A minibinder for the mesencephalic astrocyte-derived neurotrophic factor-like protein of Synchiropus splendidus

Target sequence: MWRVSFFSMALALSLVPGTAAALKEGECEVCVTFLGKFYESLKEDGVKFSSDDIEKALVKSCRDATGKDYRFCEHIGATTQPPSRMIEMVTVRLTYHTPVKSICARLKDIYVGICNLKYTTTSSSSL

Starting binder sequence: NMSYQELVQRFKQLMRELRRYVKEGNTKEAQRTAKQILETVKQLAKKAKSPKLREDLEKIVKEMKKFIKEGKPHLVDVLAEHVNVILEEQ

In silico complex, binder last:
């Protein structure tokens, strides 16, 4: 539940203040890295910052993704045909140039496990 | 009749209500609240003190209308989040 009486000093957790606590350094590694690179590619490619054009680019990038990047794409619904409409939770924020760390902080509240993705080569089940 | 500052306060109240209704899955009330947010942001745009602020708010109003027509108050919640950022930068 992400009602946000997280206004946390003595915070009321059911209301808006504090709902998207800032990410700690290194938190949500795959989200921040993937969306960061994706956003830079949009700028380099001169993509218009409309929701439709960003969605097309994101779906294409996710189609080419592998490993943990592909798992991230699955979490946001970018790998189905058609893509999940929840993809709009990402693409609409990108049209307003929302900082990637802020986007990932909101995704952390929405998608269970999305911020647990890491690029480590060692599985948790080793030995 | 409402002053700019009164509209800002009403907007913030409506934004909190919308977030609550979206979290509760109360789509009917979320849709009603999203329409009230739309009207409040339209009035904020009319009273905007700079052409840049008015332009920014008018673009968001257009997208709010689209999402309301599509029955997507959870995306109006996303747009309201951005309106609040713009207002705080003033």
């Amino acid at each position: 539940m992400w009602r946000v009486s997280f206004f946390s000093m003595a915070l009321a957790l059911s209301l808006v203040p504090g709902t998207a606590a800032a990410l700690k350094e290194g938190e949500c590694e795959v989200c921040v890295t993937f969306l960061g690179k994706f956003y830079e590619s949009l700028k380099e490619d001169g993509v218009k910052f409309s929701s439709d054009d960003i969605e097309k680019a994101l779906v294409k990038s996710c189609r080419d993704a592998t490993g943990k990047d592909y798992r991230f794409c699955e979490h946001i619904g970018a790998t189905t045909q058609p893509p999940s409409r929840m993809i709009e939770m990402v693409t609409v924020r990108l049209t307003y140039h929302t900082p990637v760390k802020s986007i990932c902080a909101r995704l952390k509240d929405i998608y269970v496990g999305i911020c647990n993705l890491k690029y480590t080569t060692t599985s948790s089940s080793s030995l | 009749n409402m002053s700019y500052q009164e509209l800002v306060q009403r907007f913030k109240q409506l934004m909190r209500e919308l977030r609550r209704y979206v979290k509760e899955g109360n789509t009917k009330e979320a849709q009603r609240t999203a329409k009230q947010i739309l009207e409040t942001v339209k009035q904020l745009a009319k009273k905007a003190k700079s052409p840049k602020l008015r332009e920014d708010l008018e673009k968001i109003v257009k997208e709010m209308k689209k999402f309301i027509k599509e029955g997507k108050p959870h995306l109006v919640d996303v747009l309201a989040e951005h309106v609040n950022v713009i207002l705080e930068e003033q």

All structures and outcomes described here came from computational predictions assessed at the binding interface, and none was measured.

1. The first mutant changed K to L at position 72, in a binder loop where the lysine formed a salt bridge with target E88. Predicted binding was far worse than that of the parent sequence, here the starting design. The mutant could not be placed on the target with confidence. Leucine cannot pair with a carboxylate, so losing the salt bridge probably removed an anchor.

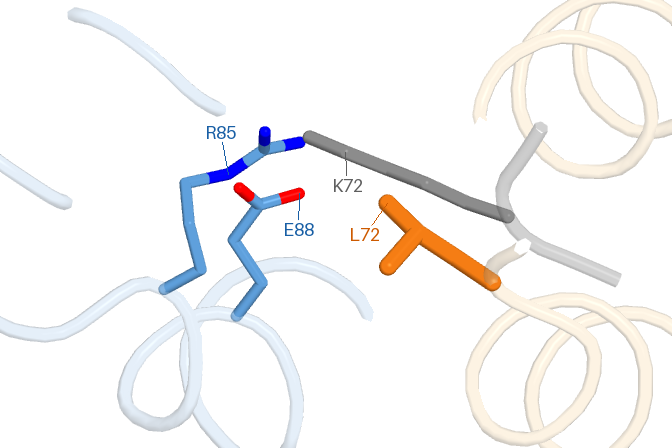
K to L at binder position 72 near target R85 and E88, with the old side chain in gray, the new one in orange and target residues in blue. Throughout, dashed lines are the polar contacts of just the one model drawn; the text follows the consensus of the predictions, so the two can differ.

2. Next came E to P at position 24, in the binder's first helix, where the glutamate had no steady contact with the target. Binding was predicted to stay about the same, and the parent sequence was kept. The proline made no steady contact either, but the binder shifted, so that its K23 packed against target D109 and its D77 paired with target R106. These contacts brought no net gain, perhaps because proline carries a cost in a helix.

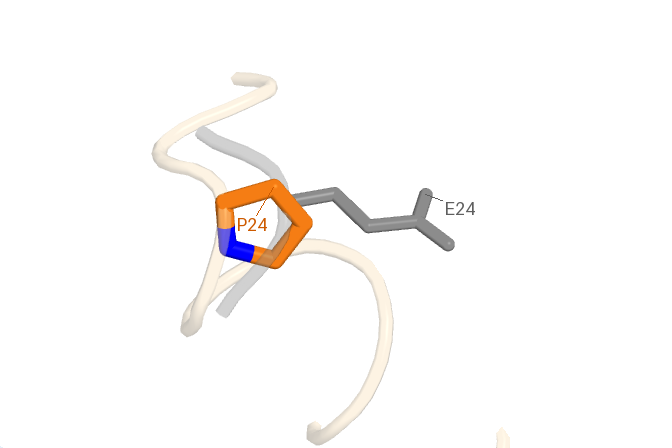
E to P at binder position 24, with no target residue near enough to show.

3. In the binder's fourth helix, E to Q at position 81 replaced a glutamate that formed salt bridges with target R93 and R106. The change appeared to impair predicted binding severely, and no reliable arrangement of the complex emerged. Glutamine is nearly the same size as glutamate but neutral, which suggested that the two arginines needed a negative charge opposite them.

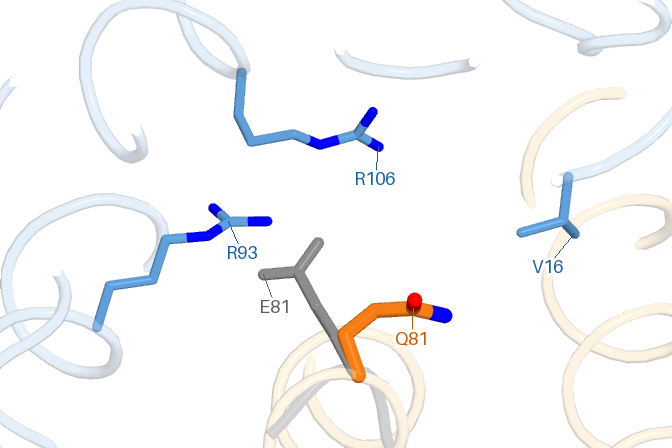
E to Q at binder position 81, overlaid on the parent's pose, with target V16, R93 and R106.

4. This mutant changed K to R at position 72, the binder lysine paired with target E88. Its predicted binding was roughly equal to that of the parent sequence, which was retained. In a shifted pose, the arginine kept the salt bridge to E88 but also lay near the like charge of target R85. Either basic side chain seemed able to serve, with repulsion from R85 possibly cancelling any advantage of arginine.

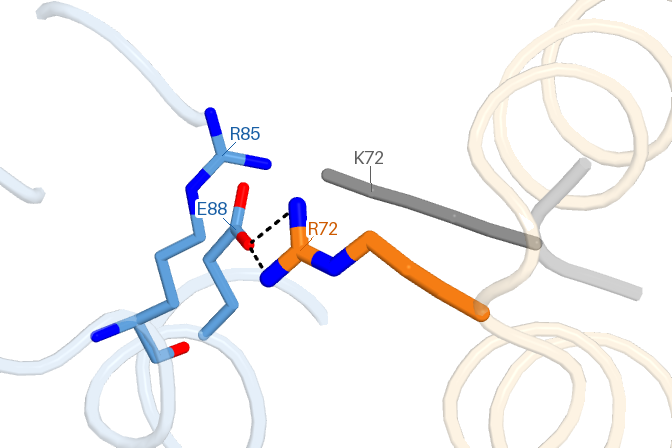
K to R at binder position 72, with target R85 and E88.

5. The change of V to Y at position 78, in the fourth helix, replaced a valine that packed against target M89, V92 and R93. Binding was expected to weaken greatly, and the model found no convincing way to dock the mutant. The valine already sat against the face of a target helix, and there was probably no room for an aromatic ring.

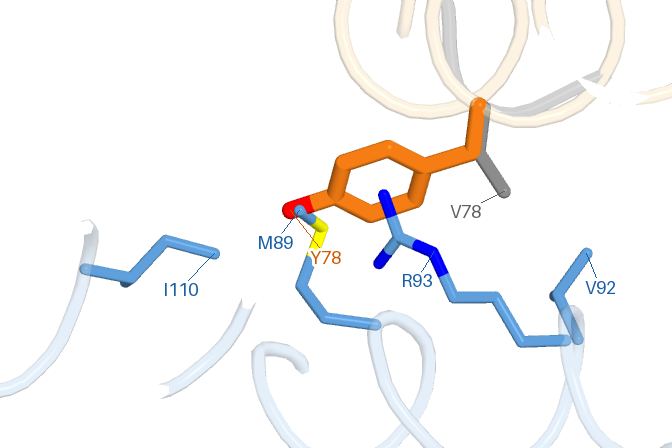
V to Y at binder position 78, overlaid on the parent's pose, with target M89, V92, R93 and I110.

6. Another mutant changed V to A at position 78, again replacing the valine that lay against target M89, V92 and R93. This appeared to improve predicted binding, and the mutant became the parent sequence. The alanine touched only R93, but the pose shifted: binder D77 formed salt bridges with target R93 and R106, and binder K23 packed against target D109. The smaller side chain probably let the helix settle where its acidic residues could better reach the arginines.

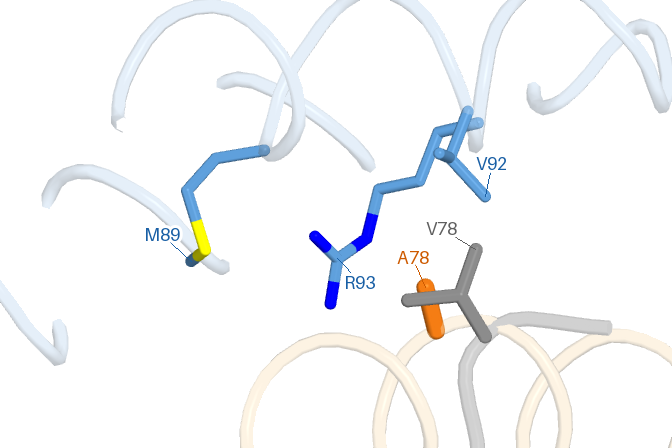
V to A at binder position 78, with target M89, V92 and R93.

7. Farther along the fourth helix, N to R at position 84 replaced an asparagine with no steady target contact. Predicted binding was far worse than that of the parent sequence, and the mutant had no dependable pose. No lost contact of the asparagine explained this. One possibility is that a long, positive side chain a turn from binder E81 disturbed the acidic patch facing the target's arginines.

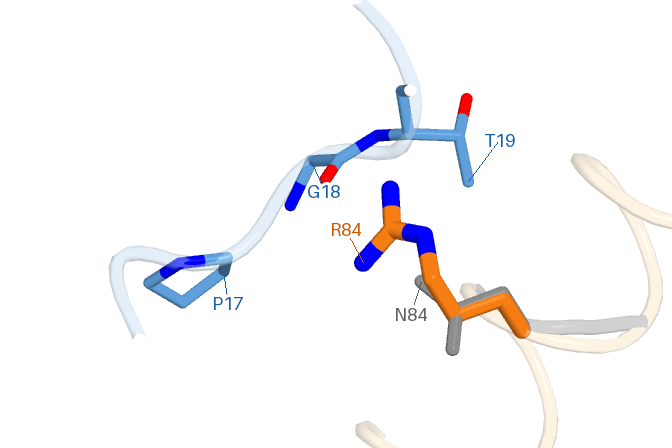
N to R at binder position 84, overlaid on the parent's pose, with target P17, G18 and T19.

8. In the same helix, V to A at position 85 replaced a valine that also lacked a steady target contact. Binding was predicted to improve, and this change joined A78 in the parent sequence. The alanine made no steady contact either, so the contacts did not account for the gain. Alanine favors a helix more than valine does, and it may have helped the binder hold its binding shape.

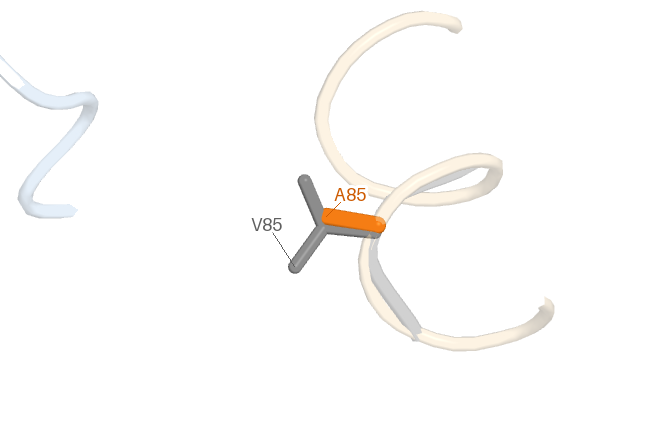
V to A at binder position 85, with no target residue near enough to show.

9. Back in the first helix, K to F at position 23 replaced a lysine that only grazed target R106 and D109. The change appeared to impair predicted binding greatly. The phenylalanine packed against D109, and the binder moved on the target. An aromatic ring is a poor partner for a carboxylate, and this charged part of the surface probably suited the flexible, positive lysine better.

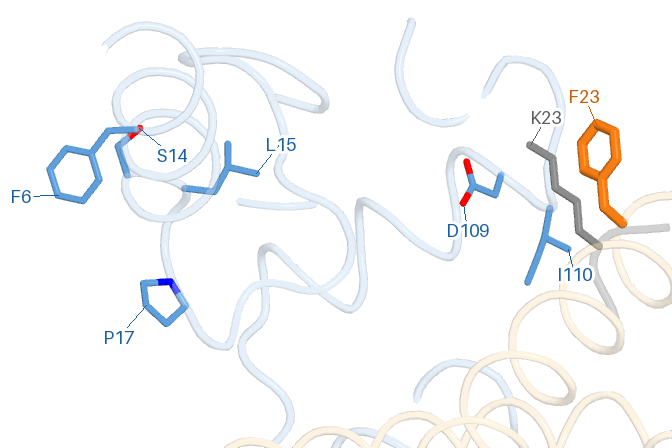
F in place of K at binder position 23, with nearby target residues including P17, D109 and I110.

10. This mutant changed A to V at position 78, where the alanine packed against target R93, restoring the original residue while keeping binder A85. Its predicted binding was far worse than that of the parent sequence. The valine again touched target M89, V92 and R93, but the pose shifted and binder F67 lost its packing against V92. As with tyrosine, extra bulk here seemed to keep the rest of the binder from seating well, even though the residue itself touched more of the target.

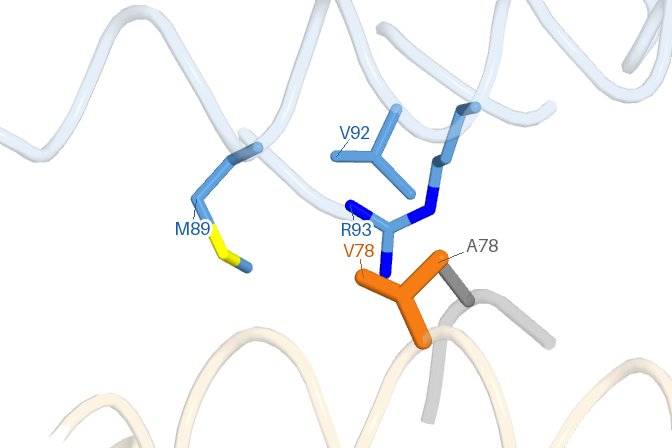
A to V at binder position 78, with target M89, V92 and R93.

11. The change of E to Q at position 81 was now made in the parent sequence carrying A78 and A85, where the glutamate still paired with target R93 and R106. Binding was expected to weaken sharply, and the mutant could not be docked reliably. The neighboring binder D77 was apparently unable to make up for the missing charge.

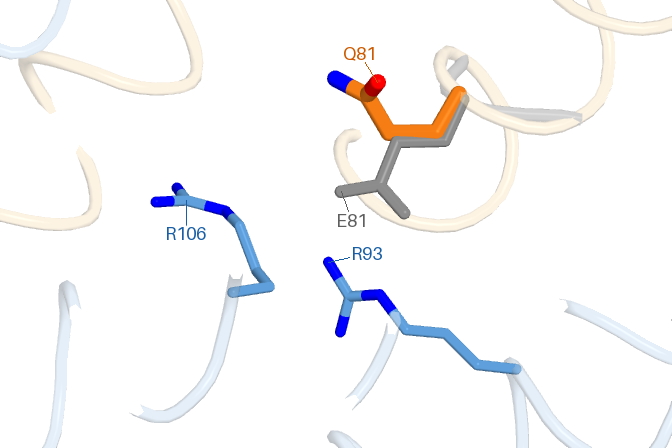
E to Q at binder position 81, overlaid on the parent's pose, with target R93 and R106.

12. Near the start of the fourth helix, L to H at position 75 replaced a leucine that packed against target E88, M89 and V92. This appeared to be very damaging to predicted binding, and no well-defined complex was obtained. Methionine and valine offer a greasy surface, which a flat, polar imidazole probably covered much less well than leucine did.

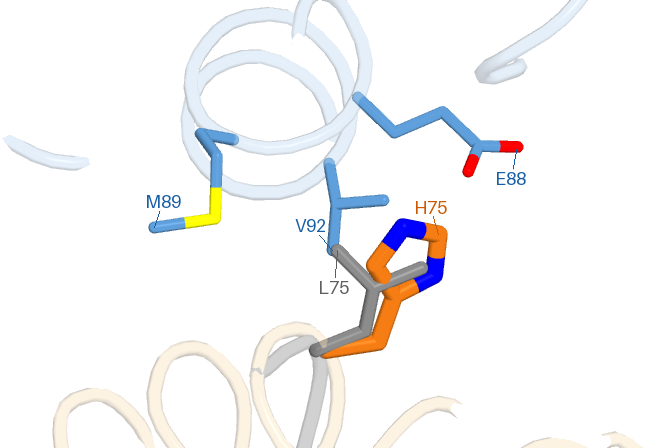
L to H at binder position 75, overlaid on the parent's pose, with target E88, M89 and V92.

13. In the binder loop, K to A at position 72 replaced the lysine that formed the salt bridge with target E88. Predicted binding was far worse than that of the parent sequence. The alanine had no steady contact with the target. With both leucine and alanine faring badly and arginine tolerated, the likely requirement was a positive charge on a side chain long enough to reach E88.

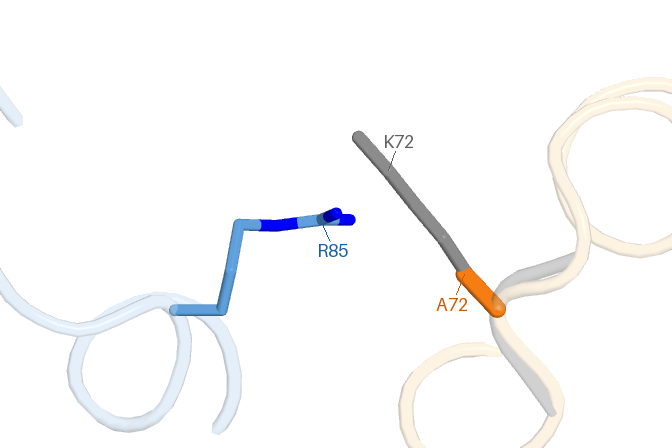
K to A at binder position 72, with target R85.

14. The next mutant changed R to F at position 20, a first-helix arginine with no steady target contact. Binding was predicted to weaken greatly. The phenylalanine made no steady contact either, leaving the loss unexplained by the interface. An indirect effect on the binder's first helix or on its surface charge was possible.

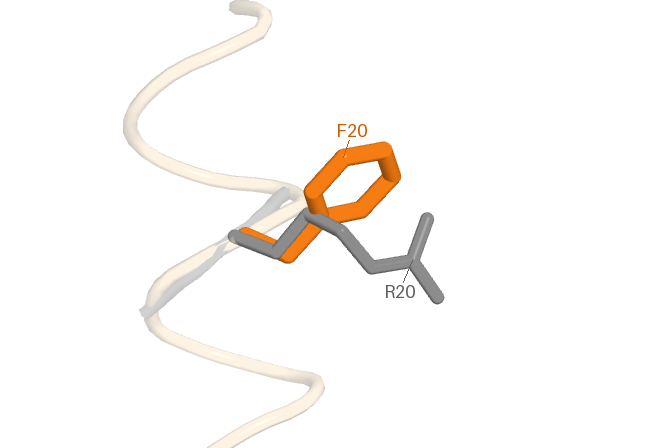
R to F at binder position 20, with no target residue near enough to show.

15. Beside it, R to L at position 19 replaced an arginine that packed against target R106 and made a hydrogen bond to it involving the backbone, despite their like charges lying close together. The change appeared to impair predicted binding severely, and the mutant's placement was uncertain. Arginines can stack against each other, especially with acidic residues nearby, and that packing and the hydrogen bond probably outweighed the repulsion.

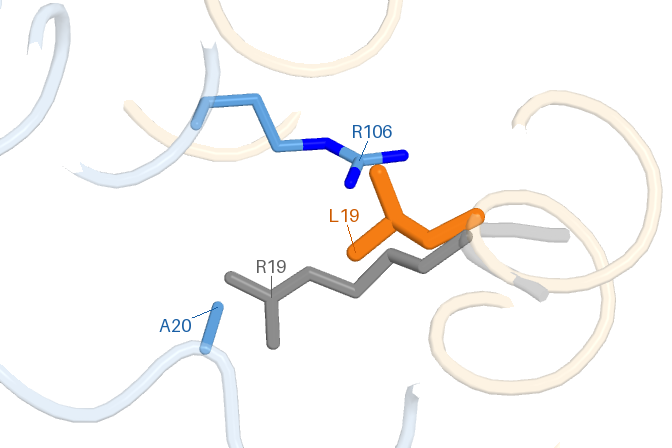
R to L at binder position 19, overlaid on the parent's pose, with target A20 and R106.

16. In the fourth helix, H to L at position 82 replaced a histidine that packed against target Y96. The mutant was predicted to bind far less well than the parent sequence. The leucine still touched Y96 and also reached target M9, but in a shifted pose. The flat, polar histidine ring may have fitted the tyrosine in a way that a branched aliphatic side chain could not.

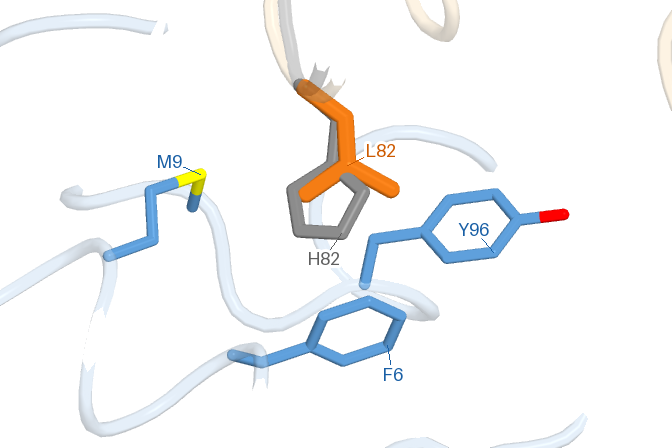
H to L at binder position 82, with target F6, M9 and Y96.

17. Also in the fourth helix, D to E at position 77 replaced an aspartate that formed salt bridges with target R93 and R106. Binding was expected to improve, and the mutant became the parent sequence. The glutamate kept both salt bridges, while binder E81 gave up its pairing with R106 and binder R16 gained packing against target P17. The extra methylene may have let the carboxylate meet the arginines with better geometry, and glutamate also suits a helix better than aspartate.

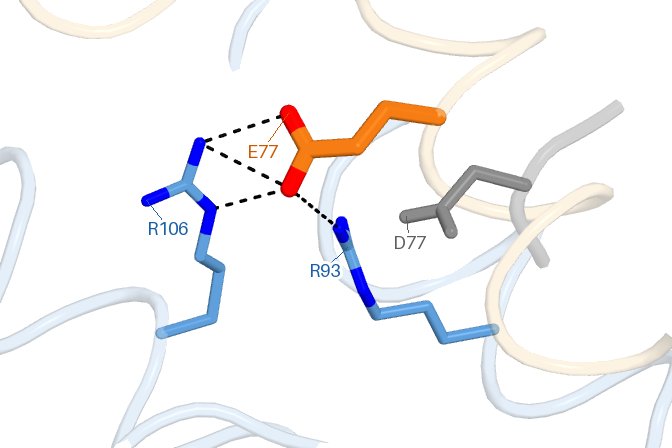
D to E at binder position 77, with target R93 and R106.

18. In the binder's third helix, F to D at position 67 replaced a phenylalanine that packed against target V92. This appeared to impair predicted binding greatly. The aspartate made no steady target contact, the pose shifted, and binder R16 lost its packing against target P17. A short, charged side chain could not cover the valine, and losing that hydrophobic support probably unsettled the wider interface.

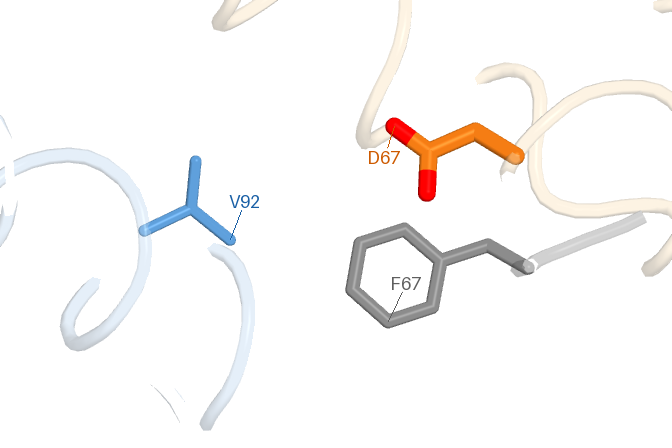
F to D at binder position 67, with target V92.

19. The change of E to Q at position 81 was then made in the parent sequence carrying E77, where binder E81 had a salt bridge only with target R93. Predicted binding was far worse than that of the parent sequence. The glutamine made a hydrogen bond to R93 in a shifted pose. A neutral hydrogen bond seemed a poor substitute for the ion pair, in keeping with the losses from this change in the earlier backgrounds.

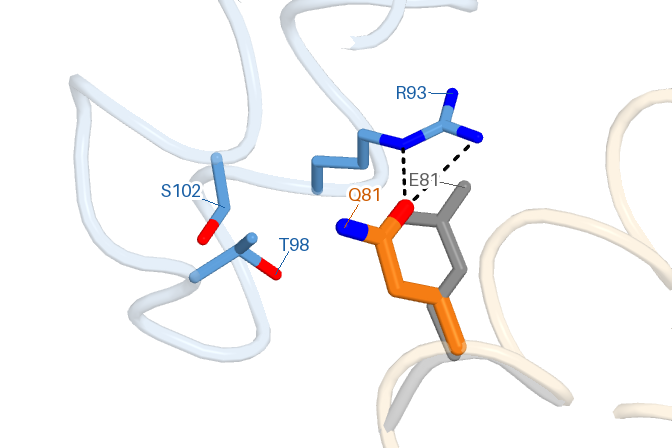
E to Q at binder position 81, with target R93, T98 and S102.

The best design overall came from mutant 17 and carried three changes in the fourth helix: D to E at position 77, V to A at position 78 and V to A at position 85. It was predicted to bind far better than the starting design, with a confidently modelled interface.

Final binder sequence: NMSYQELVQRFKQLMRELRRYVKEGNTKEAQRTAKQILETVKQLAKKAKSPKLREDLEKIVKEMKKFIKEGKPHLVEALAEHVNAILEEQ

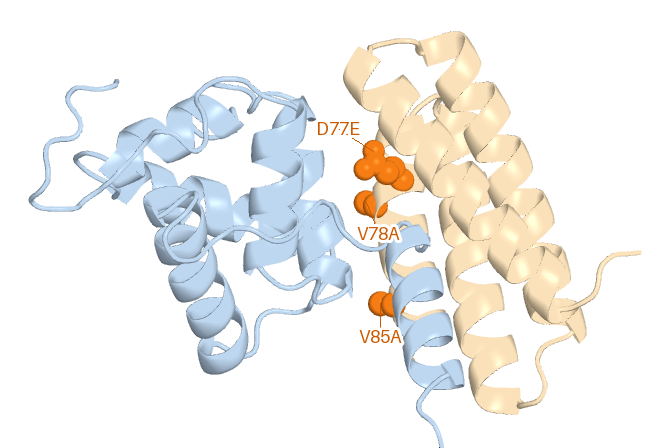
The final complex, with the target in pale blue, the binder in pale orange and the side chains that differ from the start as orange spheres.

Taken together, the predictions favored a binder that matched the target's charges on either side of a snug hydrophobic patch. Target R93 and R106 called for acidic partners, with glutamate preferred to aspartate at binder position 77 and to glutamine at 81. Target E88 called for lysine or arginine at binder position 72. Between them, binder F67 and L75 covered target V92, binder H74 lay against target M89, and binder L79 and H82 packed against target Y96. The models preferred hydrophobic side chains at binder positions 67 and 75, histidine over leucine at 82, and a small alanine at 78, facing target R93. Alanine was also favored at 85, although it made no steady contact.

The binder's first helix supplied the rest of the modelled interface, with R19 against target R106, K23 in a salt bridge with target D109, and K12 and R16 against target P17. The predictions argued against neutralizing binder positions 72 or 81, adding bulk at 78, putting polar residues at 67 or 75, or replacing the basic residues at 19, 20 and 23 with hydrophobic ones. They also disfavored arginine at 84, which, like position 20, mattered without steadily touching the target.